# Side-chain changes in a minibinder against a CBS domain protein

Target, a CBS domain protein from Archangiaceae: MLTPERTDMKTIRDVMTRDVEGIDAHAPLVRAAEAMRRLGVRELPVCDGGRVVGLVTDRDLVVRGVAMGHDPRTSRLSSVMTEDVEWLRPDTRLDEAAKRLRNGAARHLVVDEEGTLLGSVSWKELEAGRDEHGNASGFLPAMLPIK

Starting binder, 70 residues: NEEEEEEEEEEEEEEEERILGRAVPLFYELVDKHLQGDEEGAEKLWKIIAKMARKLVRKWERREEEEEEQ

Modelled complex:
Amino acid sequence: MLTPERTDMKTIRDVMTRDVEGIDAHAPLVRAAEAMRRLGVRELPVCDGGRVVGLVTDRDLVVRGVAMGHDPRTSRLSSVMTEDVEWLRPDTRLDEAAKRLRNGAARHLVVDEEGTLLGSVSWKELEAGRDEHGNASGFLPAMLPIK
Amino acid sequence: NEEEEEEEEEEEEEEEERILGRAVPLFYELVDKHLQGDEEGAEKLWKIIAKMARKLVRKWERREEEEEEQ
């Protein structure tokens, strides 16, 4: 008898990265670059009035900002961000989310009904599951040289 | 040929990623120059990055024009 499929009942809330930081849509491009480096990420949620309004990547800062002749010290993130971002709800089941996220490295924002940022998730985090939240140390032997 | 068109799109995406792989690190250096108050150094990096990215923008503008005409 196979183990009950408990992962089918788990949701995005159970695996999402909660320690995500958004940035103000009115902030200049350099502020986003500073935040990306500090946080070790290549993209940031962009927020306005407590609600997520878009997503900006380091690629956006270079191409839509610098390449278009905009001064990164003064140009605002709202002018370079991507607004058509697919949102996920925290109650979305993992198997359903996995079907939608198989498109590689794309990250998806998790928001509540009011548009408030709750977290983010990627295919990699979905696959790694609950252990990416600091619970993995007890399962993976430190003495195995596995790559 | 749809296969040839898909291969050309993949090659263009690979070239774009190679250009950005060089330009993004320089952009972070530019940000550092601004934080240090080295505006002359930042301006020099900006010109280099803009030149790299201008080729990429020009390629994207041609692609957009072709799509709009269909």

The target site was largely helical, with a nonpolar surface (V30, A33, L61, V62, V63, V66, A67, M68) and charged residues including E34, R37, R42, D58, R59 and R73. The binder met it with two helices. All structures and verdicts on binding were computed, not measured.

Each mutant was made from and compared with the incumbent, the best design so far. Changes always refer to binder residues.

## Helix 1 aromatics and flanking contacts

The Y28R and A50E mutant was predicted to bind far less avidly than the incumbent, the starting design. Binder Y28 had rested against target A33 and R37. The arginine formed a salt bridge with target D58 but approached target R42, so lost packing and charge repulsion may both have mattered. Binder position 50 only grazed the target in either form.

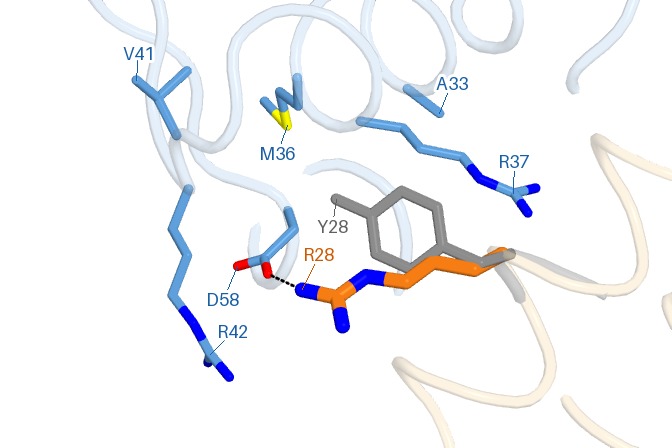
Y28R is shown near target A33, R37, R42 and D58, with the old side chain gray, the new one orange and target residues blue. Each close-up shows one of several predicted models, with close polar atoms joined by dashes; some don't hold up in repeat predictions, and the text doesn't count them.

With E17I and V57I in place, the modelled target was engaged less well than by the incumbent. Binder position 17 lost a marginal contact with target R59, while I57 kept target A67 and M68 and added V63. These contacts did not readily explain the decline.

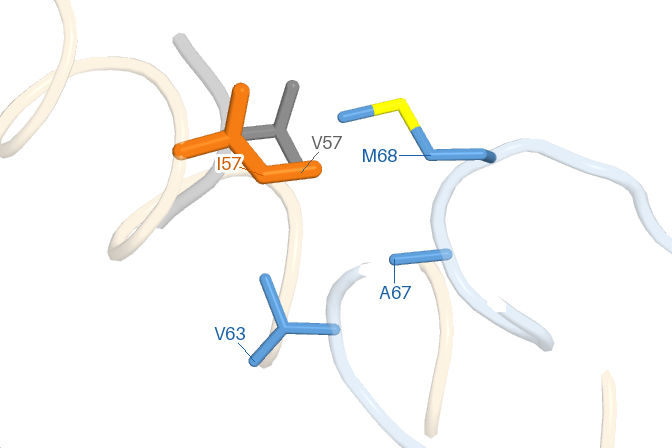
V57I is shown with target V63, A67 and M68.

Predicted binding after V24E and F27M was far worse than that of the incumbent. Binder E24 paired with target R42 but put a negative charge beside target D58, against which the valine had packed. Binder M27 retained target A33, L61 and V66 but lost V62. Either the repulsion or the missing ring could have been costly.

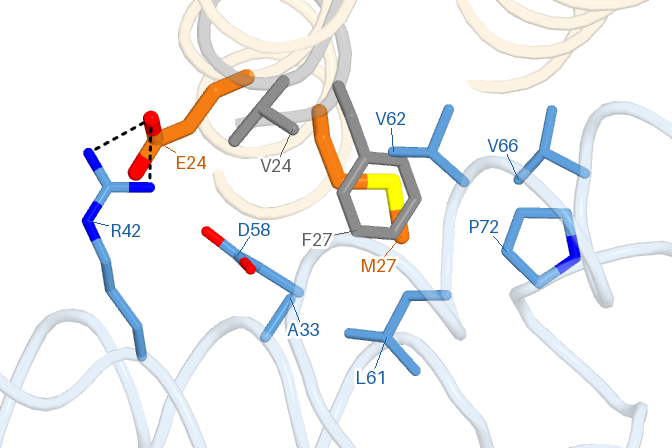
F27M and V24E appear among target A33, R42, D58, L61, V62 and V66.

The F27H and V31A mutant was expected to bind less avidly than the incumbent. The smaller, more polar histidine held target L61 and V62 but not A33 or V66. The alanine scarcely reached target V30 and A33, which the valine had covered, so both changes thinned the nonpolar contact.

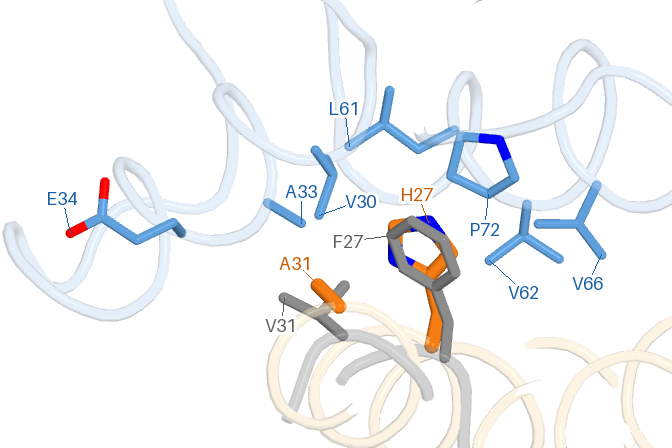
F27H and V31A are drawn with target V30, A33, L61, V62 and V66.

With F27I and H34Q in place, predicted engagement was far poorer than the incumbent's. Like histidine, the branched isoleucine lost target A33 and V66, whereas binder Q34 still lay against target R73. The contacts pointed to the missing ring, although the changes were not separated.

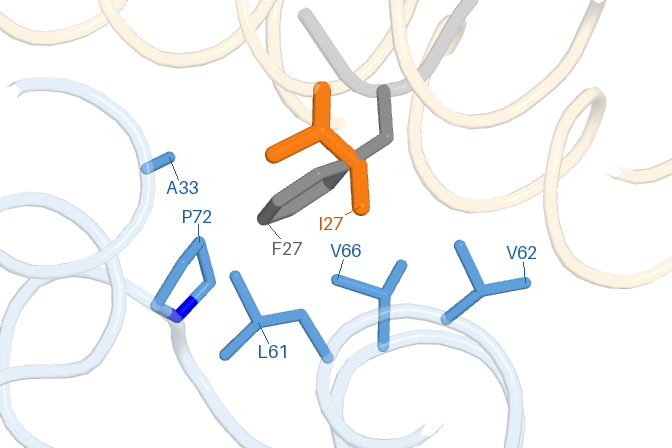
F27I is shown with target A33, L61, V62 and V66.

## Helix 1 beside the target's acidic residues

Computed binding after V24M and L35R was better than that of the incumbent. Binder M24 packed against target D58, as valine had. Binder R35 turned a packing contact with target E34 into a salt bridge, despite the nearby positive charge of target R37. Elsewhere, binder E17 paired with target R42, and binder A23 and F27 reached target V62 and V30, respectively. Neither change could be credited alone, and both were carried forward.

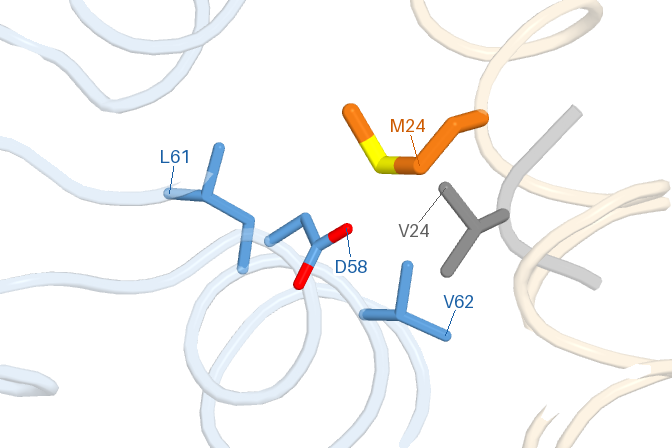
V24M is shown beside target D58, L61 and V62.

The F27R and E61I mutant was predicted to bind far less avidly than the new incumbent, and could not be placed reliably on the target. Binder F27 had nestled among target L29, V30, A33, L61, V66 and P72, a nonpolar pocket probably hostile to a charge. Binder E61 had made no lasting contact.

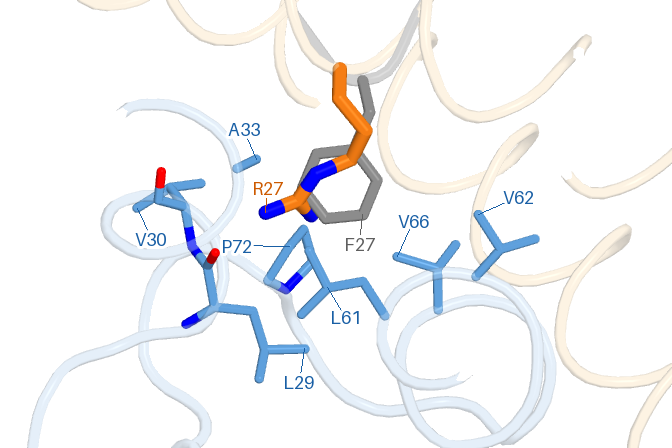
F27R is laid onto the earlier design's pose, among target L29, V30, A33, L61, V66 and P72.

With E17I and V31K in place, the modelled target was engaged far worse than by the incumbent. Binder position 17 lost its salt bridge to target R42. Binder K31 kept the packing on target V30 and E34 and paired with E34, but binder R35 lost its own bridge there, suggesting competition for one carboxylate.

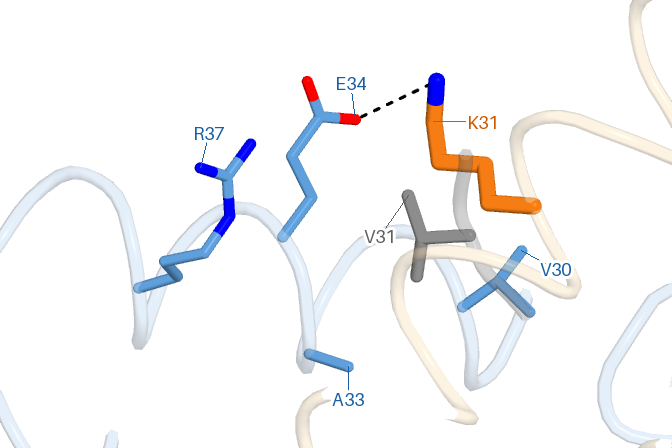
V31K is drawn with target V30, A33, E34 and R37.

Predicted binding after M24S and R63N was far worse than that of the incumbent, and no dependable binding geometry emerged. Binder M24 had leaned on target D58, while binder R63 had no stable partner. Serine may have been too small and polar to replace the methionine.

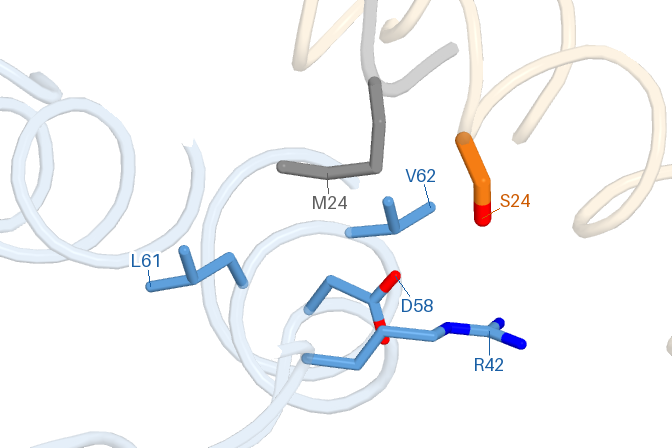
M24S is shown with target R42, D58, L61 and V62.

## Helix 2 and the target's R37 edge

The I49D and L56I mutant was expected to bind less avidly than the incumbent. Binder I49 had packed against target V66, which the aspartate hardly reached, while binder position 56 kept target V63. Trading a hydrophobic contact for a charge was the likelier cause.

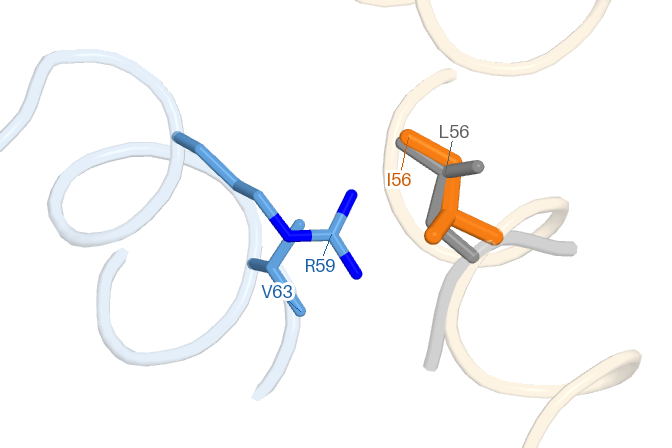
L56I appears beside target R59 and V63.

With W46N and A50I in place, computed engagement fell far below the incumbent's. Binder W46 had spanned target V66, H70, D71 and P72 and hydrogen-bonded to the H70 backbone; the short asparagine kept only P72. Binder position 50 still met target V66, but binder F27 lost target L29 and V30, suggesting a wider disturbance.

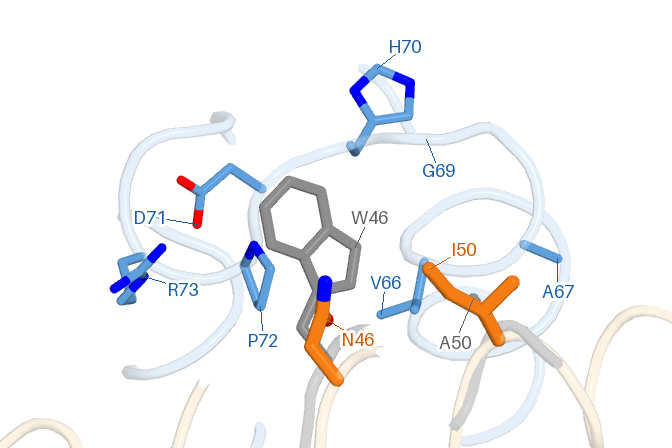
W46N and A50I are shown with target V66, A67, H70, D71 and P72.

Modelled binding after Y28M and D32Q was far worse than that of the incumbent. Binder M28 kept target A33 but exchanged R37 for E34, and the neutral Q32 lost the aspartate's salt bridge to target R37. Releasing that arginine from both contacts plausibly caused the drop.

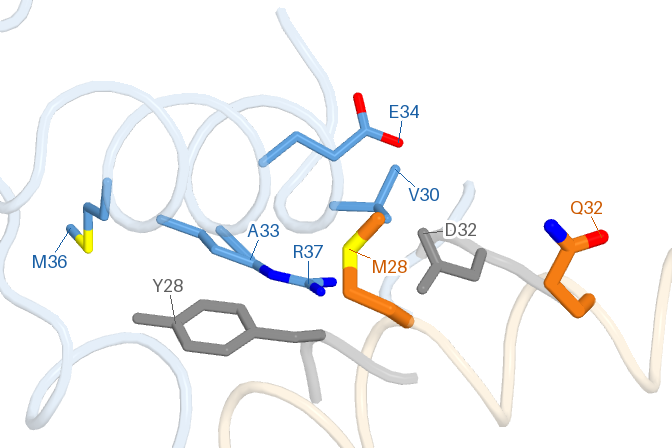
Y28M and D32Q are drawn with target A33, E34 and R37.

## The target's H70–R73 loop and V30–R37 helix

The E43D and R63I mutant was predicted to bind about as avidly as the incumbent, which was retained. Binder D43 formed a salt bridge with target R73, which the glutamate had only brushed, and binder position 63 still lacked a steady partner. The added bridge brought no evident benefit.

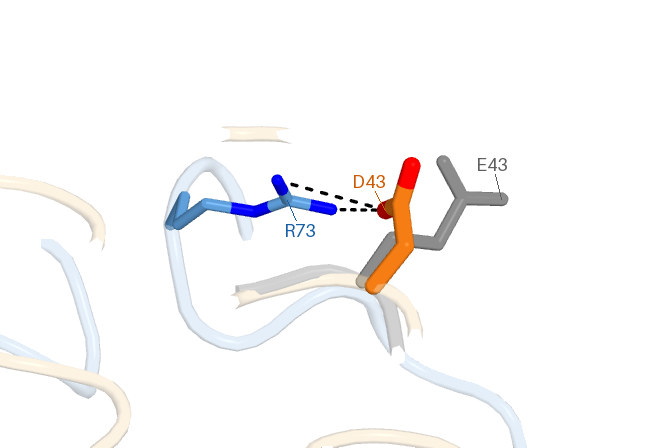
E43D is shown beside target R73.

With V31I and W46Q in place, the target was predicted to be engaged better than by the incumbent. Binder I31 kept target V30 and E34 with a slightly larger nonpolar side chain. Binder Q46 gave up tryptophan's packing along the loop but still touched target V66 and hydrogen-bonded to the backbones of V66 and H70, perhaps reaching where asparagine could not. Binder M24, A50 and W60 gained target V62, A67 and R64, respectively, although binder F27 lost target L29 and V30. Both changes were carried forward, their separate contributions unknown.

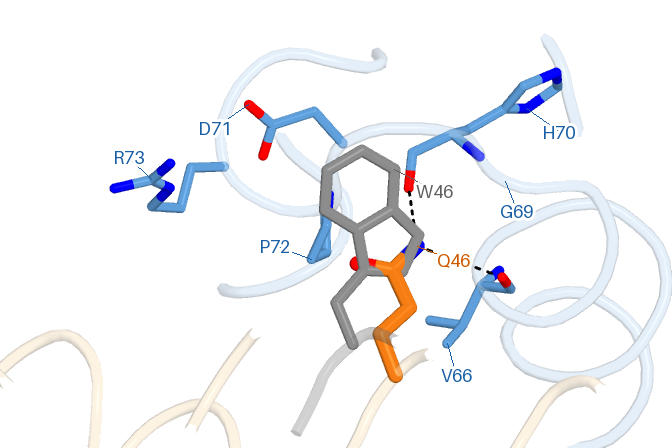
W46Q is shown with target V66, G69, H70, D71 and P72.

Computed binding after Y28N and L30F was far worse than that of the new incumbent. Binder N28 kept target R37 but lost A33. Binder F30 reached target V30, P72 and R73, where leucine had merely skimmed P72. That extra packing apparently did not offset the losses, which included the hydrogen bond from binder Q46 to target V66.

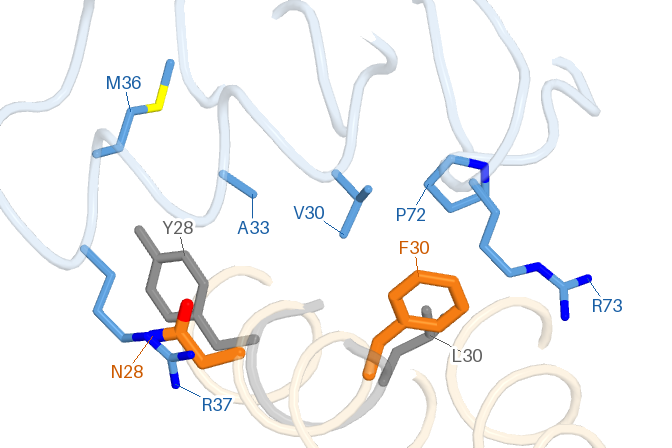
Y28N and L30F appear with target V30, A33, R37, P72 and R73.

The Y28N and H34D mutant was expected to bind far less avidly than the incumbent. Here the asparagine made only glancing contact with target A33 and R37, the tyrosine's former partners. Binder D34 stayed against target R73 and added a salt bridge, which did not rescue the mutant.

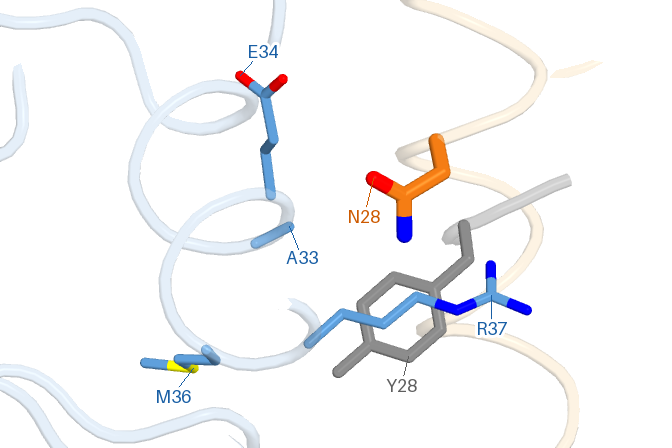
Y28N is drawn with target A33, E34, M36 and R37.

With L30F and H34D in place, modelled engagement was worse than the incumbent's. Binder F30 again covered target V30, P72 and R73, and binder D34 again paired with R73. However, binder E39 lost its bridge to that arginine, and binder Q46 lost its hold on target V66. The decline was milder than when either change accompanied Y28N, suggesting that removing the tyrosine was the most damaging of the three.

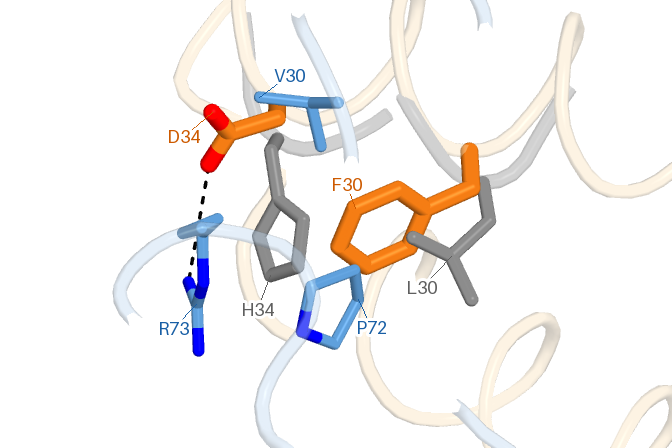
L30F and H34D are shown with target V30, P72 and R73.

## The whole interface

The best design carried V24M, V31I, L35R and W46Q and was predicted, with a confidently modelled interface, to bind far better than the start.

Final binder: NEEEEEEEEEEEEEEEERILGRAMPLFYELIDKHRQGDEEGAEKLQKIIAKMARKLVRKWERREEEEEEQ

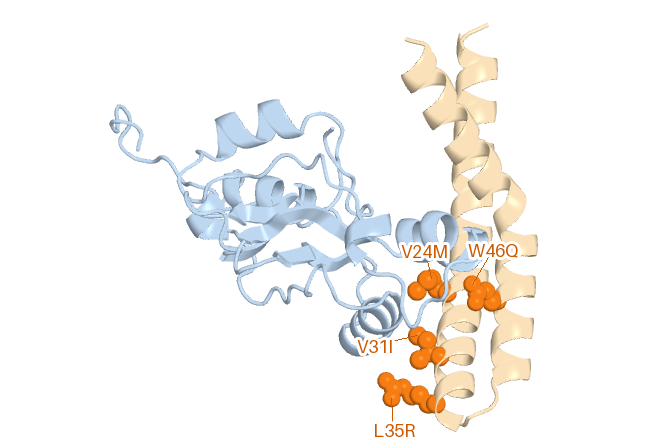
The final complex is shown with the target pale blue, the binder pale orange and side chains that differ from the start as orange spheres.

On binder helix 1, the predictions favored two aromatics: F27 in the pocket formed by target A33, L61, V66 and P72, and Y28 against target A33 and R37. They also favored nonpolar side chains at binder positions 24 and 31, with methionine and isoleucine in the best combination. Complementary charges surrounded these, with binder E17, D32, R35 and, on helix 2, E39 meeting target R42, R37, E34 and R73, respectively. Further along helix 2, the preferred design had a glutamine at 46 that reached the target backbone, and aliphatic residues at 49, 56 and 57 over target V63, V66 and M68.

Because changes came in pairs, these preferences remain inferences. The predictions argued against replacing either aromatic, placing charges at binder positions 24, 27, 31 or 49, using short polar residues at 24, 28 or 46, and adding a salt bridge at the expense of an existing one.